The target is a bacterial RNA pyrophosphohydrolase, an enzyme that trims phosphates from the 5′ end of RNA. The binder, an antibody Fv, sits on a mostly helical surface flanked by a strand and loops. Target and binder are modeled together, so every structure and binding outcome here is a prediction, not a measurement.

Target sequence: MTSIDPKTVDPQTLPYRACVGLCIFNDRGEVFIAERTDKSGAWQMPQGGINKHEEPRLAALRELKEEIGTAAAEILAEAPEKLRYDFPNYLQYRHGLFRGKYRGQEQTWFALRFTGSEDDICLSGHDGAEAEFSNWRWATLQEAVDLIVEFKRPVYARMAEIFEPIAAALAKGKKPPTL

Starting binder: VH: DVQLQESGPSLVKPSQTLSLTCSVTGDSIYGGSWSWIRKFPGNRLEYMGYVGYGGTTNYNPSLKSRISITRDTSKNQYYLDLNSVTTEDTATYYCANLFKGYWGQGTLVTVSA VL: DIVLTQSPATLSVTPGNSVSLSCRASQSIDFYVHWYQQKSHESPRLLIKYASQLVSGIPSRFSGSGSGTDFTLSINSVETEDFGMYFCQQPFSPPRTFGGGTKLEIK

Backbone model:
Amino acid sequence: MTSIDPKTVDPQTLPYRACVGLCIFNDRGEVFIAERTDKSGAWQMPQGGINKHEEPRLAALRELKEEIGTAAAEILAEAPEKLRYDFPNYLQYRHGLFRGKYRGQEQTWFALRFTGSEDDICLSGHDGAEAEFSNWRWATLQEAVDLIVEFKRPVYARMAEIFEPIAAALAKGKKPPTL
Amino acid sequence: DVQLQESGPSLVKPSQTLSLTCSVTGDSIYGGSWSWIRKFPGNRLEYMGYVGYGGTTNYNPSLKSRISITRDTSKNQYYLDLNSVTTEDTATYYCANLFKGYWGQGTLVTVSA
Amino acid sequence: DIVLTQSPATLSVTPGNSVSLSCRASQSIDFYVHWYQQKSHESPRLLIKYASQLVSGIPSRFSGSGSGTDFTLSINSVETEDFGMYFCQQPFSPPRTFGGGTKLEIK
Repeated sequence: MTSIDPKTVDPQTLPYRACVGLCIFNDRGEVFIAERTDKSGAWQMPQGGINKHEEPRLAALRELKEEIGTAAAEILAEAPEKLRYDFPNYLQYRHGLFRGKYRGQEQTWFALRFTGSEDDICLSGHDGAEAEFSNWRWATLQEAVDLIVEFKRPVYARMAEIFEPIAAALAKGKKPPTL
Repeated sequence: DVQLQESGPSLVKPSQTLSLTCSVTGDSIYGGSWSWIRKFPGNRLEYMGYVGYGGTTNYNPSLKSRISITRDTSKNQYYLDLNSVTTEDTATYYCANLFKGYWGQGTLVTVSA
Repeated sequence: DIVLTQSPATLSVTPGNSVSLSCRASQSIDFYVHWYQQKSHESPRLLIKYASQLVSGIPSRFSGSGSGTDFTLSINSVETEDFGMYFCQQPFSPPRTFGGGTKLEIK
């Protein structure tokens, strides 16, 4: 089997992978973050690809169930802009999920309100999916931005700017704003 | 920790372009929204606009035909160009990140013949 | 544009006394108001976010309240370092706007 030589593909000619990102709030205005199984200390929010012909809202609800084991959340808002990041060069061609198929990810971000019991959160994988995360906790939006790996941080920073008014409303026990 | 520093001319003639630079240290301008605000004589503050993620811009409609805010992420700097100035544009100009609450020290620009 | 009207324009106070500064919006902004302090020859400093959220590192003698159109910044037991200009700012309805300011000065 012949491998594709990464030097023959200009990364800037590759498409972005369509994805969703999940900013899951509790009633204190804190957000769900989880520690990656494959890298201790790497905390992030749930995310995943959008299937062909799948609506972004449906992808968000599917990823919620797949990533944290419960569908007990309601969508509060969709960010009005999609957010992109490029994969760093060391990930694009060798050990990445996509083996030179994508320049990076374009994410549609959703704010959700968790409505379930924390006892129902289960990170061990569902419906044939491998467990992506080993630990979880609530954090502030700013803490989530500070903890994310550097190449994703600009996306998290913008997402946090967009969703902070929702966090503030939830912390006050008020109806979150329309974006 | 994070510092924003305005630089540029202190005196500009009417009809010219006012050009300012904000140099940012201690944080990257690649993400987030980076603004220009001005304070007129008499202490009135006016939000001018921002440049943000991906180079996107948002301008105060009162300035829309005259203003340009750009960035150079390799220098960690962003810029204000305000065209066709008049004496009414005399103000102290601040660069800022309003989300995080960071402000520069401000630079007074006088528009005078 | 949303107009923020601050009153009084100037407030004279003896250190140790408490004061309240008013900001009124031309239409409801719910709780989407921030408060800034600007001392002479300094840049503005963010004190309060979202009407009542005290920013980390700001002394607890500062507090904010209000919703809808009427908002208040309170300083309990004013200290000499508190004298200067105070601005409210609405961050949500474009374009972002500032109030005209209140000067807090020594009596």

Numbering runs sequentially along each chain. H: and L: mark the binder's heavy and light chains, and unprefixed residues belong to the target. Each variant is built on and compared with the template, the best design so far.

## Variant 1: CDR-L1

L:Phe31 packs against Ala168, Ala169, Lys172 and Lys174, while L:Tyr32 rests on Pro165 and Pro177 and hydrogen-bonds to the Pro165 backbone. What do L:F31Q and L:Y32I do?

They are predicted to impair binding severely, leaving no reliable pose. Alanines, prolines and lysine stems offer a nonpolar surface that probably suits the rings better, though either mutation could be responsible.

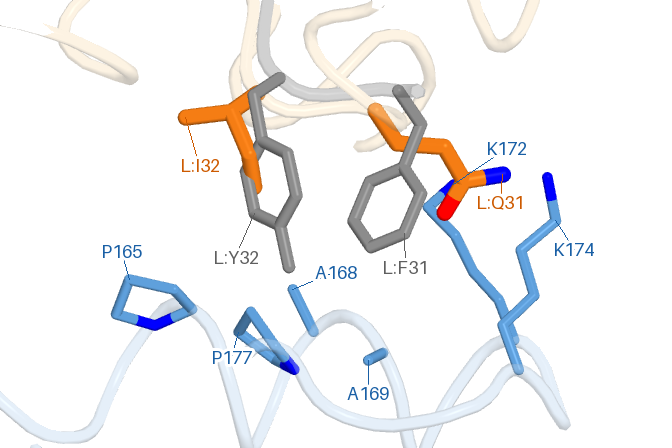
L:F31Q and L:Y32I overlaid on the template's pose near Pro165, Ala168 and Lys172, with old side chains gray, new ones orange and target residues blue. In every panel, a dashed line is a polar contact in that particular model; a bond that most other predictions lack is treated as absent in the text.

## Variant 2: Three loops

H:Gly31 grazes Pro154, and neither H:Lys100 nor L:Gln53 has a steady target contact. How does a variant with H:G31Y, H:K100R and L:Q53M fare?

It is predicted to improve binding and becomes the template. H:Tyr31 packs against Leu83, Arg84, Pro154, Val155 and Arg158 and hydrogen-bonds to the Arg84 backbone. L:Met53 meets Ala168, and H:Arg100 brushes Ala157. Meanwhile, H:Tyr30 loses Pro154, and H:Tyr53 loses Arg84 and Arg158. The added nonpolar contact plausibly outweighs these losses, but no single mutation can be credited.

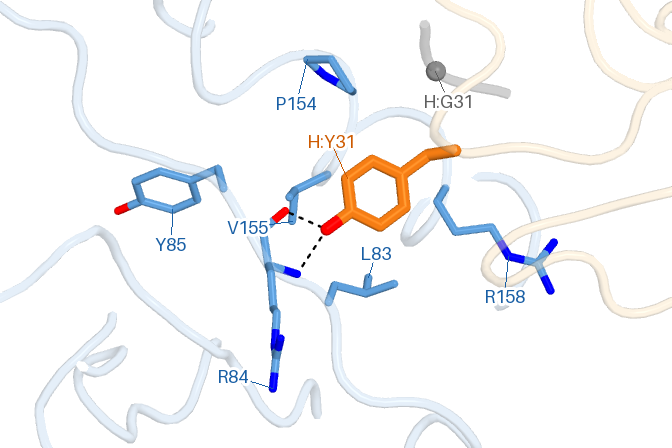
H:G31Y beside Leu83, Arg84, Pro154, Val155 and Arg158.

## Variant 3: CDR-H3 and CDR-L2

H:Phe99 lies against Ala160, Glu161 and Glu164, and L:Ser52 hydrogen-bonds to Lys172. What follows from H:F99D with L:S52T?

The pair is predicted to be beneficial and is carried forward. The pose shifts, H:Asp99 forms a salt bridge with Arg158, and L:Thr52 keeps the Lys172 bond. H:Tyr31 trades its packing on Arg84, Pro154 and Val155 for packing on Glu81 and a bond to the Lys82 backbone. H:Gly32 also bonds to Glu81. The new charge pair may help, but its effect is entangled with the rearrangement.

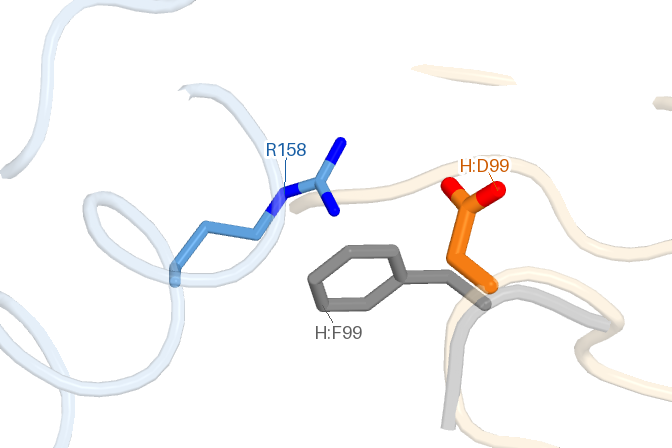
H:F99D near Arg158, with the old binder overlaid on the new pose.

## Variant 4: Heavy-chain tyrosines

H:Tyr31 packs on Glu81, Leu83 and Arg158 and bonds to the backbone of Lys82 and Arg84. H:Tyr53 shares the Glu81 and Lys82 contacts. What happens with H:Y31S and H:Y53D?

The change is predicted to be strongly deleterious, and no dependable pose emerges. Short side chains probably cannot replace the rings' reach, and aspartate may be repelled by Glu81.

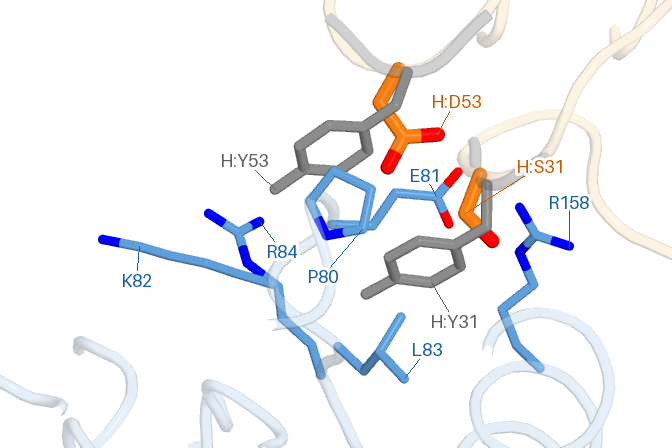
H:Y31S and H:Y53D overlaid on the template's pose near Glu81, Lys82, Leu83 and Arg84.

## Variant 5: CDR-L1

L:Asp30 forms a salt bridge with Lys174, beside the alanine and lysine patch under L:Phe31. How do L:D30Y and L:F31W compare?

Predicted binding is far weaker, and the model cannot place the binder with confidence. Tyrosine gives up the charge pair, while tryptophan may fit the patch poorly.

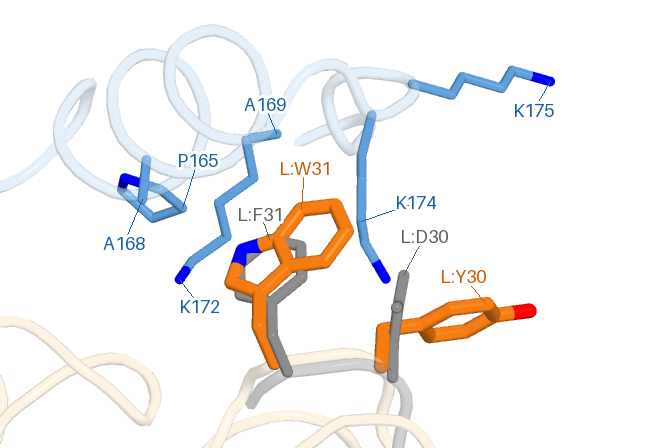
L:D30Y and L:F31W overlaid on the template's pose near Ala168, Lys172 and Lys174.

## Variant 6: CDR-H1 and CDR-H2

H:Tyr30 only skims Arg84, whereas H:Tyr53 engages Glu81 and the Lys82 backbone. What is the effect of H:Y30D with H:Y53N?

Together they are predicted to impair binding greatly, with no trustworthy pose. Since H:Tyr30 makes so little contact, losing H:Tyr53 is the likelier cause, even with an uncharged replacement.

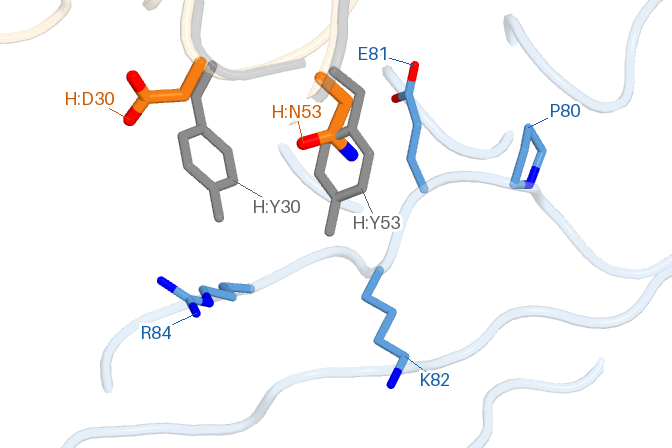
H:Y30D and H:Y53N overlaid on the template's pose near Glu81, Lys82 and Arg84.

## Variant 7: CDR-H1 and CDR-L1

H:Gly32 bonds to Glu81 through its backbone, and L:Asp30 pairs with Lys174. Where do H:G32V and L:D30F lead?

This variant is predicted to be highly deleterious, and its pose is unresolved. Phenylalanine cannot form the salt bridge, and valine's branching near the backbone might disturb the heavy-chain loop.

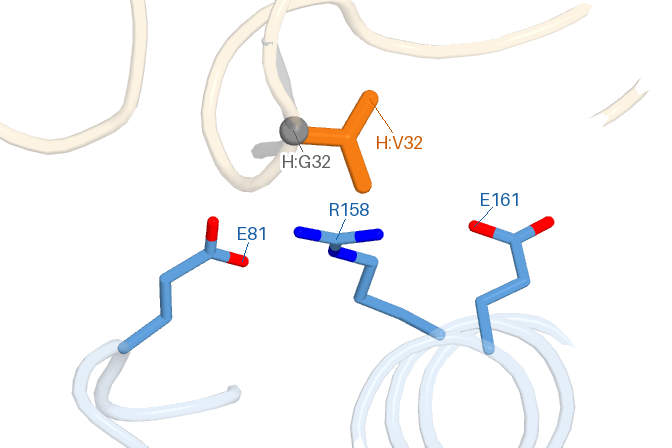
H:G32V overlaid on the template's pose near Glu81, Arg158 and Glu161.

## Variant 8: CDR-L1

L:Asp30 still pairs with Lys174, and L:Phe31 still covers Ala168, Ala169 and both nearby lysines. What about L:D30Q and L:F31E, which move the negative charge along by one residue?

They are predicted to impair binding sharply, and no convincing complex forms. A carboxylate near lysines is apparently not enough, perhaps because this one replaces a ring that lies on alanines.

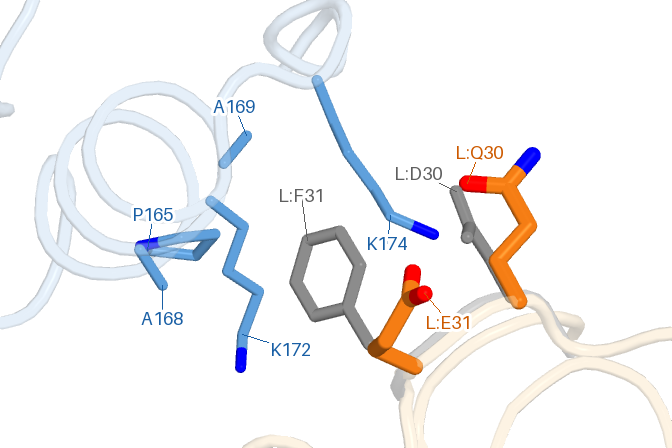
L:D30Q and L:F31E overlaid on the template's pose near Ala168, Ala169, Lys172 and Lys174.

## Variant 9: CDR-L1 and CDR-L2

L:Phe31 occupies the same patch, and L:Met53 now packs against Glu164. How does the binder respond to L:F31M and L:M53W?

A large loss of binding is predicted, with no settled pose. Both positions stay nonpolar, so shape may matter: methionine lacks a flat face, and tryptophan could crowd the helix.

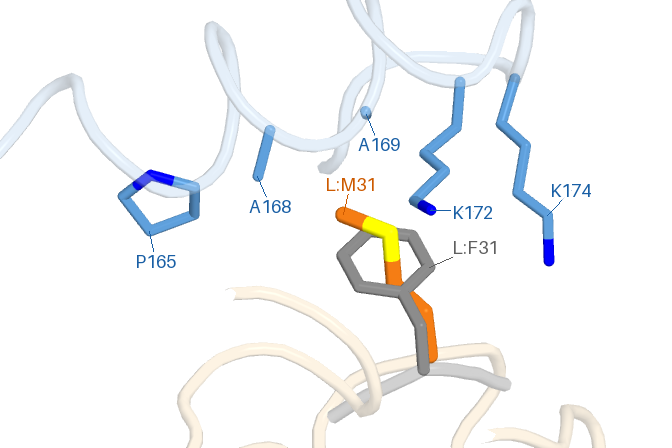
L:F31M beside Ala168, Ala169, Lys172 and Lys174.

## Variant 10: CDR-L2

L:Thr52 hydrogen-bonds to Lys172. What does L:T52N do alone?

The mutation is predicted to be beneficial, giving a new template. L:Asn52 keeps the Lys172 bond, and L:Tyr50 regains a hydrogen bond to Glu164 that it had in the starting design. The amide may reach the lysine with a geometry that lets the loop sit better.

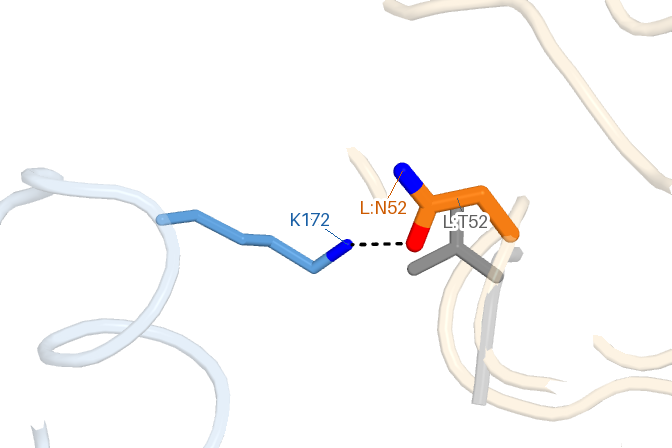
L:T52N beside Lys172.

## Variant 11: Both chains

H:Tyr30 skims Arg84, and L:Phe31 covers its patch. L:Tyr50 packs along Glu164, Pro165 and Ala168, bonding to Glu164 and, through its backbone, Lys172. What comes of H:Y30F, L:F31W and L:Y50R?

The trio is predicted to be strongly deleterious, and the binder adopts a different pose. L:Arg50 bonds to the Glu78 backbone and packs on Pro80, while L:Trp31 and H:Phe30 merely brush Glu55 and Gln142, respectively. Replacing both light-chain rings probably undoes the grip on the helix.

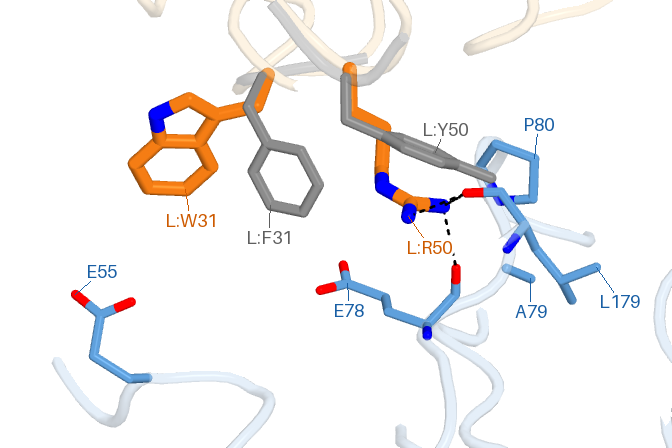
L:Y50R and L:F31W near Glu55, Glu78 and Pro80, with the old binder overlaid on the new pose.

## Variant 12: CDR-H2 and the framework

H:Tyr53 contacts Glu81 and Lys82, and the framework residue L:Lys49 forms a salt bridge with Glu164. What do H:Y53T and L:K49D bring?

Binding is predicted to be badly impaired, and the pose is uncertain. Aspartate likely turns attraction to Glu164 into repulsion, while threonine offers less packing surface than tyrosine.

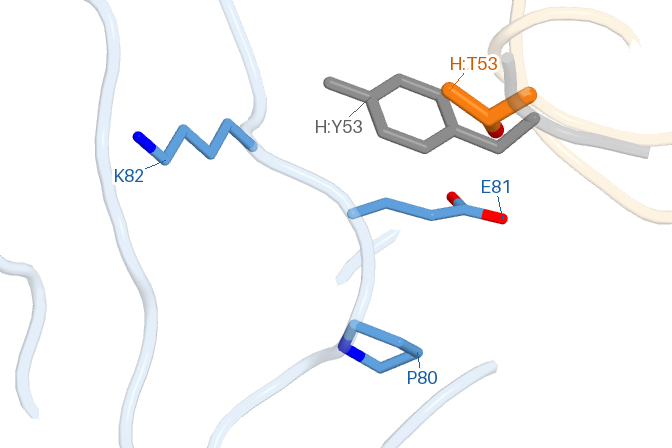
H:Y53T overlaid on the template's pose near Pro80, Glu81 and Lys82.

## Variant 13: CDR-H2 and the framework

With H:Tyr53 still on Glu81 and Lys82, and L:Lys49 paired with Glu164, how do H:Y53S and L:K49Y perform?

They are predicted to be severely deleterious, yielding no reliable pose. Charge reversal is thus not needed for a large loss. Removing the salt bridge, the heavy-chain ring or both may suffice.

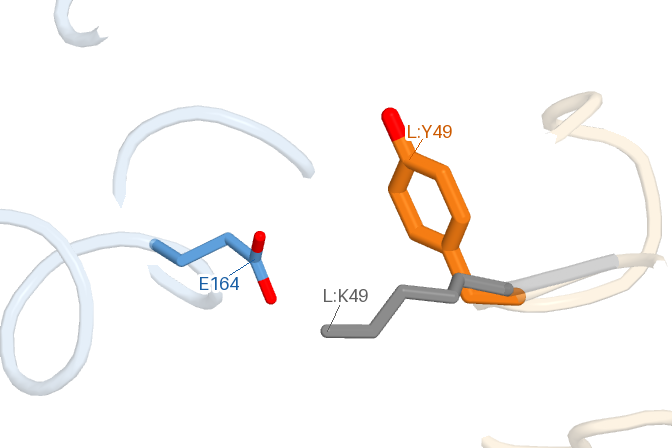
L:K49Y overlaid on the template's pose near Glu164.

## Variant 14: CDR-H1 and CDR-H3

The H:Gly32 backbone bonds to Glu81, and H:Asp99 pairs with Arg158. What results from H:G32F and the reversion H:D99F?

The pair is predicted to improve binding and is kept. The pose shifts, and H:Phe32 packs against Val145, Ala157 and Glu161. H:Phe99 returns to Ala160, Glu161 and Glu164 and adds packing and a backbone bond with Gln142. H:Tyr31 leaves Glu81, Lys82 and Leu83 to bond with Glu150 and pack on Arg153, while H:Tyr30 recovers Pro154.

Broader packing plausibly outweighs the lost salt bridge, though the mutations are not separated. Position H:32 can evidently hold a large side chain in this pose, so bulk alone is a poor explanation for variant 7.

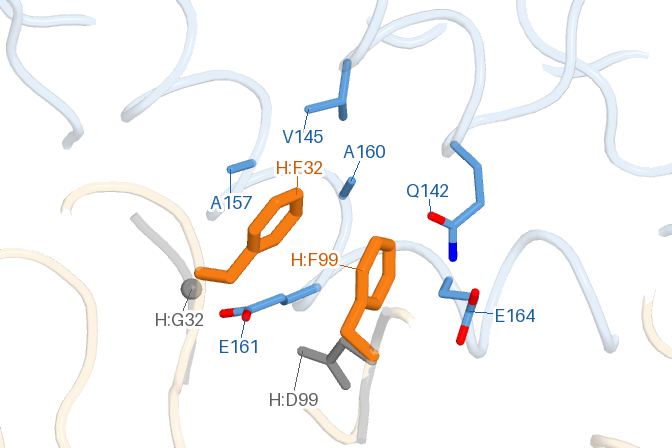
H:G32F and H:D99F near Gln142, Val145, Ala157 and Glu161, with the old binder overlaid on the new pose.

## What the target wants

Variant 14 is the best design, with a confidently modeled interface and predicted binding far better than at the start. It carries H:G31Y, H:G32F, H:K100R, L:S52N and L:Q53M.

Final binder: VH: DVQLQESGPSLVKPSQTLSLTCSVTGDSIYYFSWSWIRKFPGNRLEYMGYVGYGGTTNYNPSLKSRISITRDTSKNQYYLDLNSVTTEDTATYYCANLFRGYWGQGTLVTVSA VL: DIVLTQSPATLSVTPGNSVSLSCRASQSIDFYVHWYQQKSHESPRLLIKYANMLVSGIPSRFSGSGSGTDFTLSINSVETEDFGMYFCQQPFSPPRTFGGGTKLEIK

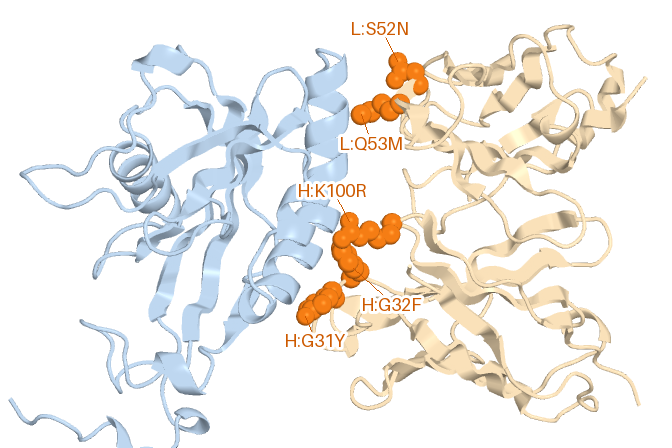
The final complex, with the target pale blue, the binder pale orange and side chains that differ from the start as orange spheres.

On the light chain, the predictions favor aromatic rings along the helical surface around Pro165 and Ala168: L:Phe31, L:Tyr32 and L:Tyr50, with L:Met53 alongside. They also favor complementary charges, L:Asp30 for Lys174 and L:Lys49 for Glu164. Asparagine at L:52, bonding to Lys172, is the only preference shown by a lone mutation.

On the heavy chain, they favor tyrosines at H:30, H:31 and H:53 around Pro154, the last also reaching Leu83, Arg84 and Arg158. Phenylalanines at H:32 and H:99 flank Glu161, which hydrogen-bonds to H:Ser33. H:Arg100 supplies a salt bridge to Asp146 and a bond to Gln142.

The predictions argue against replacing L:Phe31, putting small polar residues at H:53, or removing the charges at L:30 and L:49. Every such variant is predicted to bind far worse, although each carries other mutations, so the individual blame remains an inference.